# Editing a nanobody against Psb28

The target is the bacterial photosystem II reaction center protein Psb28.

Target sequence: MTSITPSIQFFAGIDEELSNVSLRRGRTSGKRSVLMTFNQLKAIEGFNSFTKQSLNSMRLTDEEGEISVTPSSVQFVFGGAEGDELQRVEYKFEIERDDYWDRFMRFMHRYAEANGMAYGESQP

Starting nanobody, numbered sequentially along the chain: QVQLQESGGGLVQPGGSLRLSCAASGTLIEDNVMGWYRQAPGKERELVASILSEVAIAYAESVEGRFTISRDNVKNTLYLQMNSLKPEDTAMYYCRDIFGGSWGQGTQVTVSS

Computed backbone of the complex, before any changes:
């Protein structure tokens, strides 16, 4: 049995490559928020069937199973003269419950180790 | 075949308001990630607002707080409410089915005194 590699998917079966993650606490609300940056979405490049449902939830999977998150915002950054070259996607969500946050943090630690990445601290 | 048709542009004074509409056929706006883009003369086309769902809406920093994207799924129409308009908002505005790739023909918004 192959070990479970942590994964992030918008479209079932398509692993996305996380480029950056920032963990923040809202100044007004105190809410813990996560901003994930993807320099590309692999699901878009390979498929004609990418829909809004593909971005309505993000699946985070590791050895403990699957977490689904719903975004509070998704921002697309486009470039090129025609504005059609996707440069990055910024995917933001909040986690209010402590137990969900603890589970998410275990996923992030595993994902970061598996991918050789460090993730950012909260903004000062 | 997907067709998107914008309307509602025009000439308005600074501080004024306009509401743009984008009527869609051949697809359902509710099924797609939709956006409004703008292109000012000599500039690249830029995304100003996008809607994934009623809780997943994003705005360019330059328009946040002034523009509101919305949709009417019964009429299959996307909207952009533009308030507190500035001369810098002068541009051709396009609606787009972002990942399907379809564009409208555009509607001109001109903000001048």
């Amino acid at each position: 049995m192959t070990s479970i590699t942590p994964s992030i998917q918008f479209f079932a079966g398509i692993d996305e490559e996380l480029s950056n993650v920032s963990l923040r606490r809202g100044r007004t609300s105190g809410k813990r928020s996560v901003l994930m940056t993807f320099n590309q979405l692999k699901a878009i490049e390979g498929f004609n069937s990418f829909t809004k449902q593909s971005l309505n939830s993000m699946r985070l999977t590791d050895e403990e199973g699957e977490i689904s998150v719903t975004p509070s915002s998704v921002q697309f950054v486009f470039g090129g003269a025609e504005g059609d070259e996707l440069q990055r996607v910024e995917y933001k969500f909040e986690i209010e419950r402590d137990d969900y946050w603890d589970r998410f943090m275990r996923f992030m630690h595993r994902y970061a180790e598996a991918n050789g990445m460090a993730y950012g601290e909260s903004q000062p | 075949q997907v067709q998107l048709q914008e309307s509602g542009g025009g000439l308005v004074q600074p501080g004024g308001s306009l509401r743009l509409s984008c009527a869609a056929s051949g697809t359902l706006i509710e099924d797609n990630v939709m956006g409004w883009y703008r292109q000012a003369p000599g500039k690249e086309r830029e995304l100003v607002a996008s809607i994934l769902s009623e809780v997943a809406i994003a705005y360019a920093e330059s328009v946040e707080g002034r523009f509101t994207i919305s949709r009417d799924n019964v009429k299959n129409t996307l909207y952009l409410q533009m308030n507190s308009l500035k001369p810098e908002d002068t541009a051709m505005y396009y609606c787009r089915d972002i990942f399907g790739g379809s564009w409208g023909q555009g509607t001109q918004v001109t903000v001048s005194s």

All structures and binding effects here are computed, not measured, and could be mistaken.

## D31V

The nanobody's D31, in CDR1, makes a backbone-to-backbone hydrogen bond with the target's K52. If D31V goes ahead, the starting design is predicted to be outperformed as a binder, so this mutant becomes the current lead. Valine keeps the same bond, which needs no particular side chain, and the contacts leave the gain unexplained.

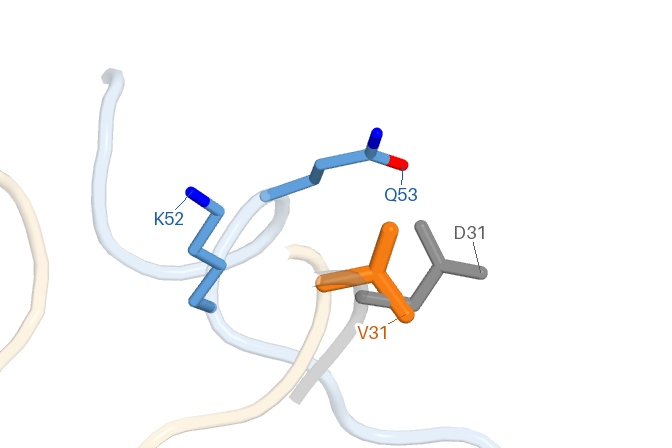
D31V beside the target's K52 and Q53, with the old side chain gray, the new one orange and target residues blue. Dashes in these pictures mark polar contacts in a single prediction; only those that persist from model to model count as bonds in the text.

## V33L and A58S

V33 in CDR1 rests against the target's K52 and F76, while A58 in CDR2 touches its Q75. Relative to the current lead, this pair makes the predicted interaction much stronger, and both edits stay.

The nanobody shifts its pose. L33 now lies against the target's F76 and F78, and S58 hydrogen-bonds to the F76 backbone. The binder's Y37 leaves F78 to bond with the target's G83 backbone, and its L52 reaches the target's F50, though E30 loses a bond to the target's K52. A longer hydrophobic side chain plausibly suits the two aromatic rings, but neither edit can be credited alone.

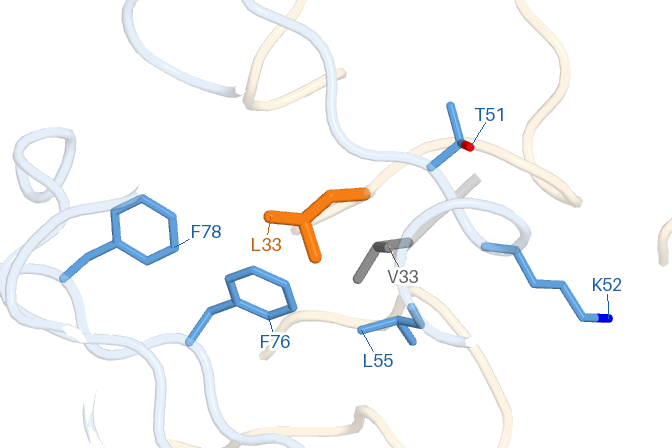
V33L with the target's K52, L55, F76 and F78.

## N32D and V55F

N32 in CDR1 only grazes the target's T51. V55 in CDR2 sits against the target's S72 and shares a backbone hydrogen bond with its V74. Versus the current lead, the mutant is predicted to bind far worse.

D32 has no stable contact, and F55 keeps the backbone bond but leans on the target's P71. The binder's L52 and F99 lose touch with the target's F50 and F78, respectively. The bulky ring may disturb the fit, although the new charge could also contribute.

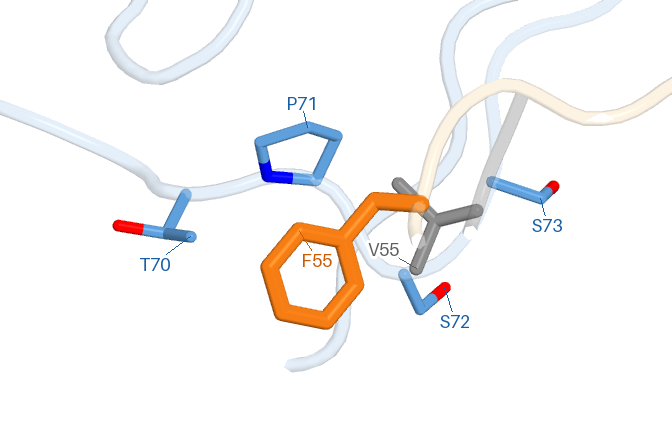
V55F beside the target's P71, S72 and S73.

## R96Y and F99I

In CDR3, R96 brushes the target's D84, and F99 nestles among its I44, F50, F76 and F78. The modelled outcome is a greatly destabilized complex, with no reliable pose to inspect. Isoleucine may fill the hydrophobic patch less well than a ring, and tyrosine removes a positive charge near an aspartate. Either could matter.

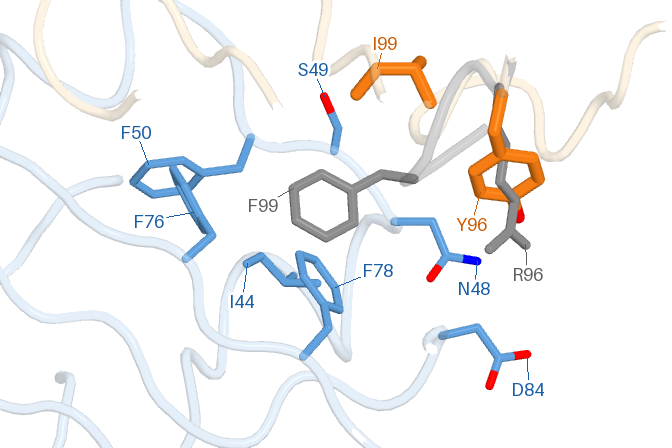
F99I and R96Y laid onto the earlier pose, with the target's I44, F50, F76, F78 and D84.

## S53E and V55N

S53 in CDR2 touches the target's K52, and V55 lies along its S72 and V74. If these edits go ahead, the current lead is expected to remain by far the better binder.

Yet E53 forms a salt bridge with K52, and N55 adds a hydrogen bond to the target's P71 backbone while keeping valine's contacts. The contacts don't explain the loss. One possibility is that the new bonds fail to repay the cost of pulling polar groups out of water.

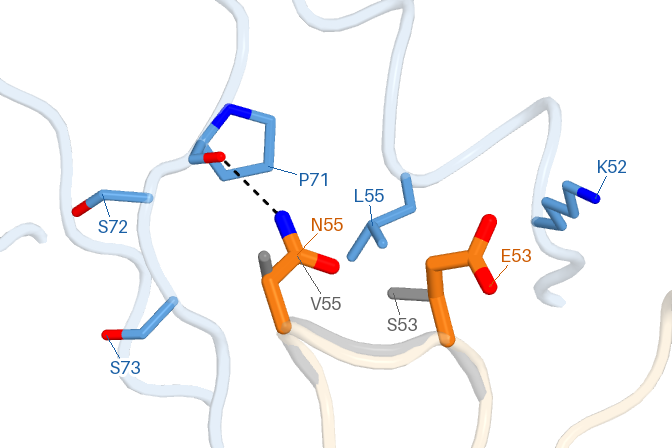
V55N and S53E near the target's K52, P71 and S72.

## V31D and S53N

The binder's V31 and S53 both meet the target's K52, the first through a backbone hydrogen bond and the second by packing. Relative to the current lead, the edits make the computed interaction much weaker.

D31 loses the bond, and N53 only skims the target's K52, L55 and N56. Aspartate made that bond in the starting design, so suspicion falls on N53 or the combination for loosening the hold on K52.

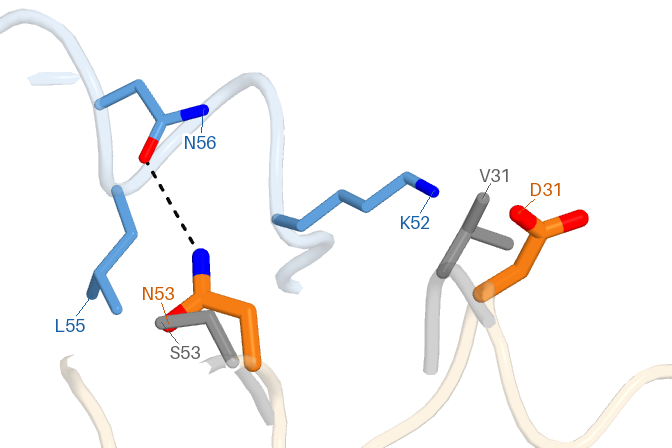
S53N and V31D near the target's K52, L55 and N56.

## V55I and S58I

The binder's V55 contacts the target's S72 and V74, and S58 hydrogen-bonds to its F76 backbone. Versus the current lead, this mutant is predicted to bind far worse, and no dependable pose emerges. Isoleucine at 58 has no hydroxyl to offer, and both edits add bulk beside a target strand where room may be limited.

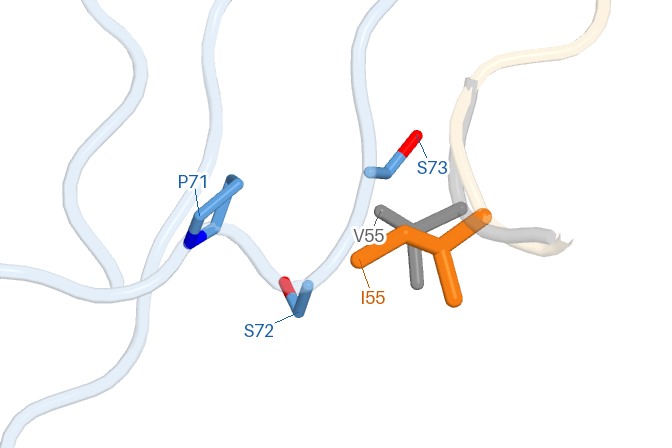
V55I laid onto the earlier pose, beside the target's P71, S72 and S73.

## L52P and E54W

L52 in CDR2 reaches the target's F50, T51, K52, L55 and F76, whereas neighboring E54 has no lasting contact. The predicted outcome is a severely destabilized complex, whose pose is uncertain. Proline removes a well-connected leucine and constrains the backbone, making it the likelier cause, though the large tryptophan may share responsibility.

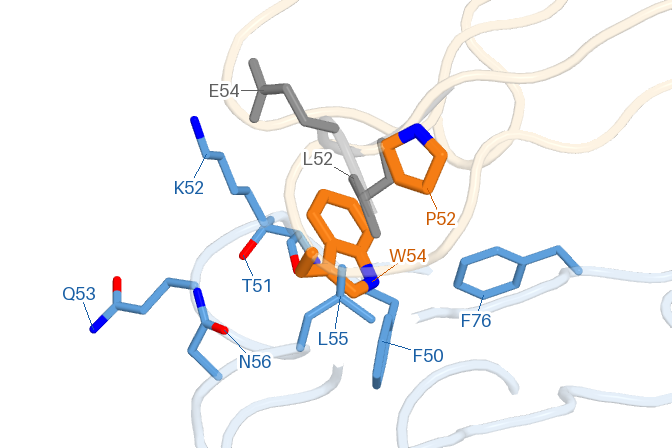
E54W and L52P laid onto the earlier pose, with the target's F50, K52, L55 and F76.

## F99N

The binder's F99 sits among the target's I44, F50, F76 and F78. If F99N goes ahead, the current lead is predicted to be much the better binder. Asparagine hydrogen-bonds to the F50 backbone but gives up all the ring's packing. This lone edit suggests that a polar bond cannot replace hydrophobic coverage here.

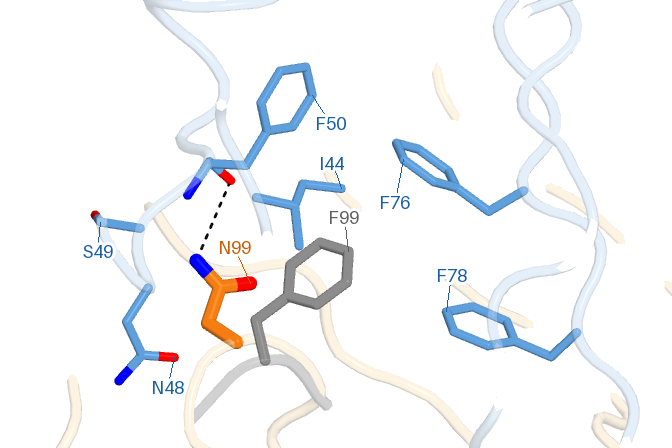
F99N among the target's I44, F50, F76 and F78.

## E30N and F99T

E30 in CDR1 just reaches the target's K52, while F99 covers the hydrophobic patch. Relative to the current lead, the pair makes the modelled interaction far weaker.

N30 remains as marginal as E30, but T99 rests only on the target's S49. The binder's L33 also loses the target's F78, and its L52 loses F76. As with asparagine, removing the ring probably does most of the damage.

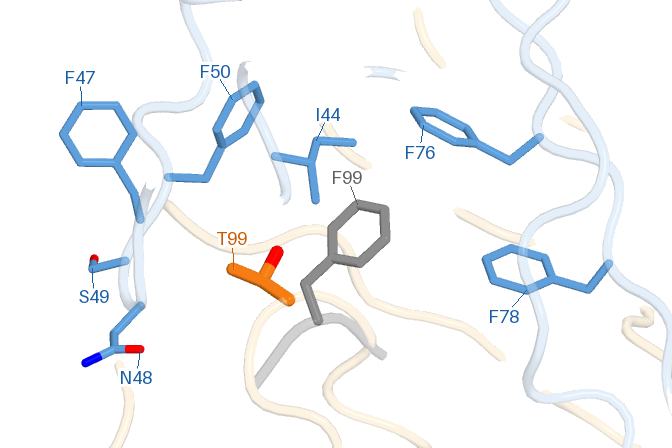
F99T with the target's I44, S49, F50, F76 and F78.

## V31D and A56S

V31 shares its backbone bond with the target's K52, and A56 in CDR2 lies against the target's V74. Versus the current lead, the mutant is predicted to bind better, so both edits are carried forward.

D31 keeps the bond to K52. S56 retains the packing and adds a hydrogen bond to the V74 backbone, something a hydroxyl can do with little extra bulk. Since aspartate fared worse than valine at 31 earlier, serine is the likelier source of the gain, though it is never tested alone.

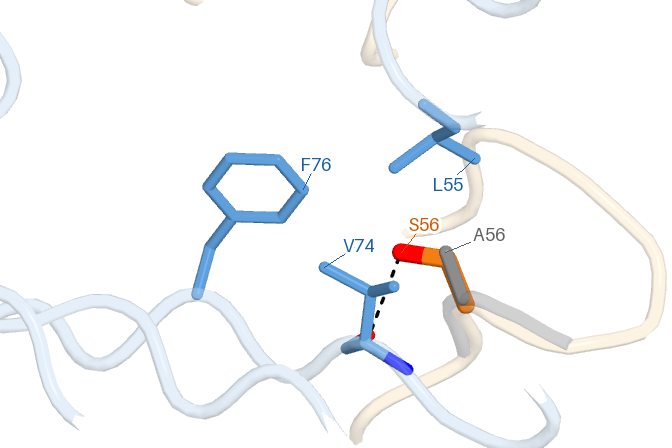
A56S beside the target's L55, V74 and F76.

## S58D and R96Q

In the new lead, S58 only brushes the target's Q75 and F76, and R96 is just within reach of its D84. The computed outcome is a greatly destabilized complex with no trustworthy pose. Adding a negative charge and removing a positive one may be unfavorable near the acidic D84, but the two effects cannot be separated.

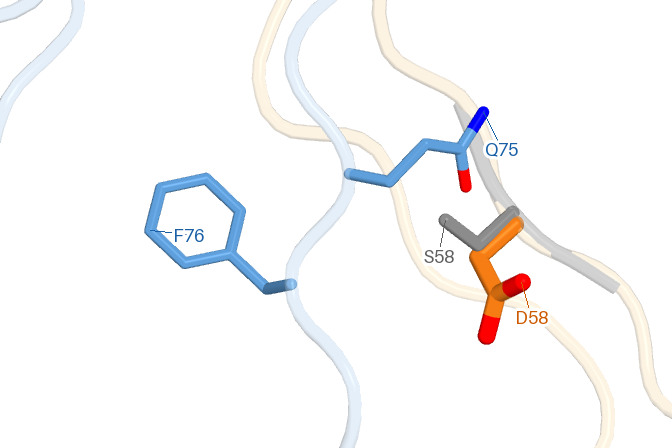
S58D laid onto the earlier pose, beside the target's Q75 and F76.

## L28S

L28 in CDR1 makes no consistent contact with the target. If L28S goes ahead, the current lead is predicted to be roughly matched, so leucine stays. Serine makes no steady contact either, which probably explains why the change in size and polarity matters so little.

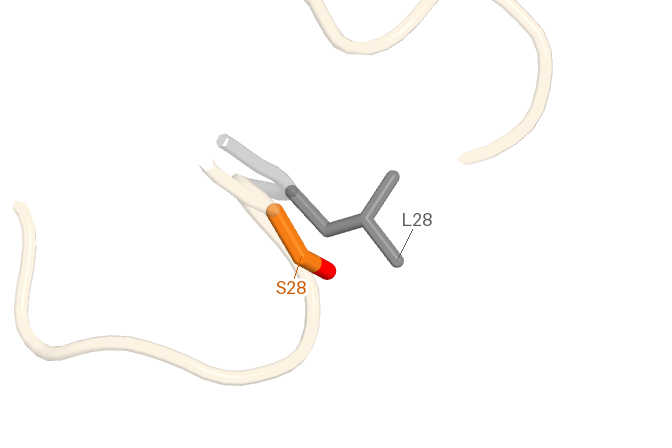
L28S, with no target residue close enough to draw.

## I29V

The binder's I29 also lacks a stable target contact. Relative to the current lead, I29V makes the predicted interaction neither appreciably stronger nor weaker, and it is not kept. Valine likewise stays clear of the target and probably preserves the loop's shape.

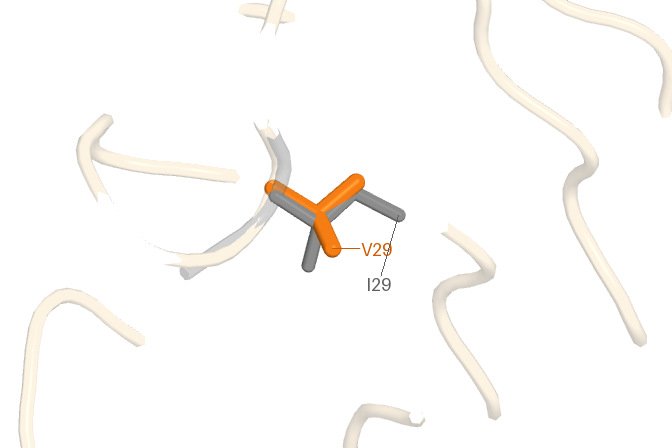
I29V, with no target residue near enough to show.

## R96I

The binder's R96 has only a glancing contact with the target's D84. Versus the current lead, R96I is predicted to bind far worse, with no convincing pose. This edit isolates position 96, and it agrees with the tyrosine and glutamine mutants. So slight a contact hardly explains the loss; arginine may supply longer-range attraction or support the shape of CDR3.

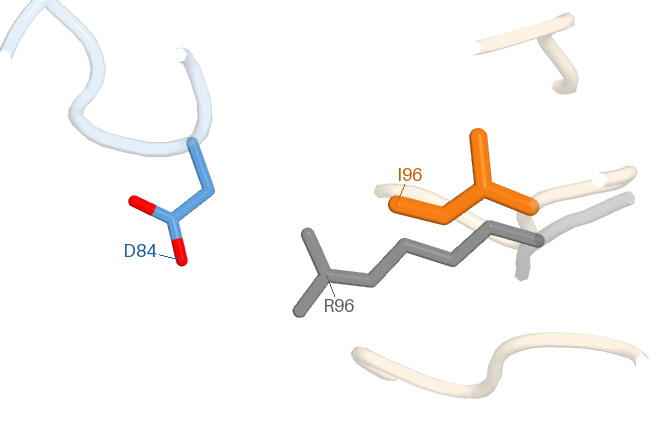
R96I laid onto the earlier pose, near the target's D84.

## S58N

The binder's S58 lightly touches the target's Q75 and F76. The predicted outcome of S58N is an essentially unchanged complex, and serine stays. Asparagine skims the same residues plus V74, suggesting that a modest, neutral polar side chain is tolerated here.

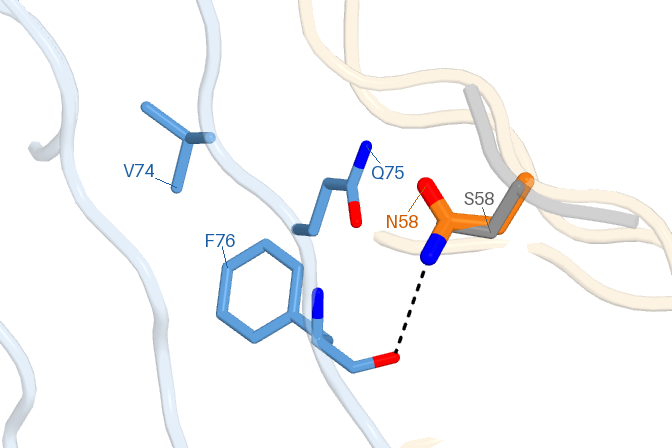
S58N beside the target's V74, Q75 and F76.

## What Psb28 wants from a binder

The best design overall carries V33L, A56S and A58S, with position 31 back at aspartate. It is predicted to bind far better than the start, with a confidently modelled interface.

Final sequence: QVQLQESGGGLVQPGGSLRLSCAASGTLIEDNLMGWYRQAPGKERELVASILSEVSISYAESVEGRFTISRDNVKNTLYLQMNSLKPEDTAMYYCRDIFGGSWGQGTQVTVSS

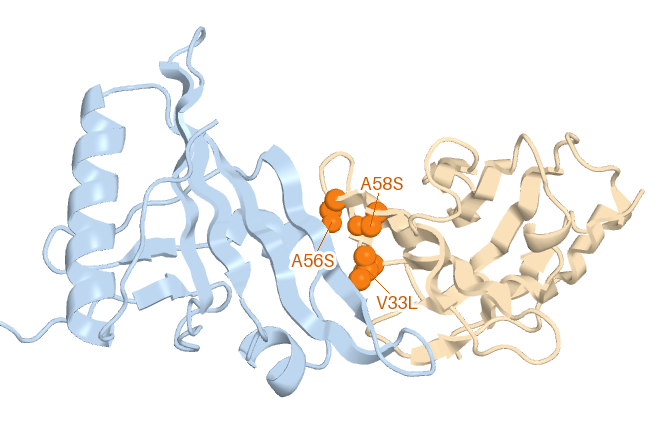
The final complex, with the target pale blue, the binder pale orange and side chains that differ from the start as orange spheres.

The predictions favor hydrophobic coverage of the target's I44, F50, F76 and F78. The binder's F99 spans all four, supported by L33, L52, L47 and I98. Keeping an aromatic ring at 99 and leucines at 33 and 52 looks safest.

Along the target's S72 to F76 strand, they favor compact side chains: valine at binder position 55, serine at 56, and serine or asparagine at 58. Hydrogen bonds to the target's backbone hold the edges, from V55 and S56 to V74, from Y37 to G83, and from position 31, as valine or aspartate, to K52. Serine at 53 and arginine at 96 are worth keeping, while 28 and 29 tolerate the edits tried.

The predictions argue against small polar residues at 99 and against replacing R96. Evidence against enlarging 53 or 55, proline at 52, and isoleucine or aspartate at 58 comes only from paired edits. An extra hydrogen bond or salt bridge is no guarantee of better predicted binding, least of all when it costs hydrophobic packing.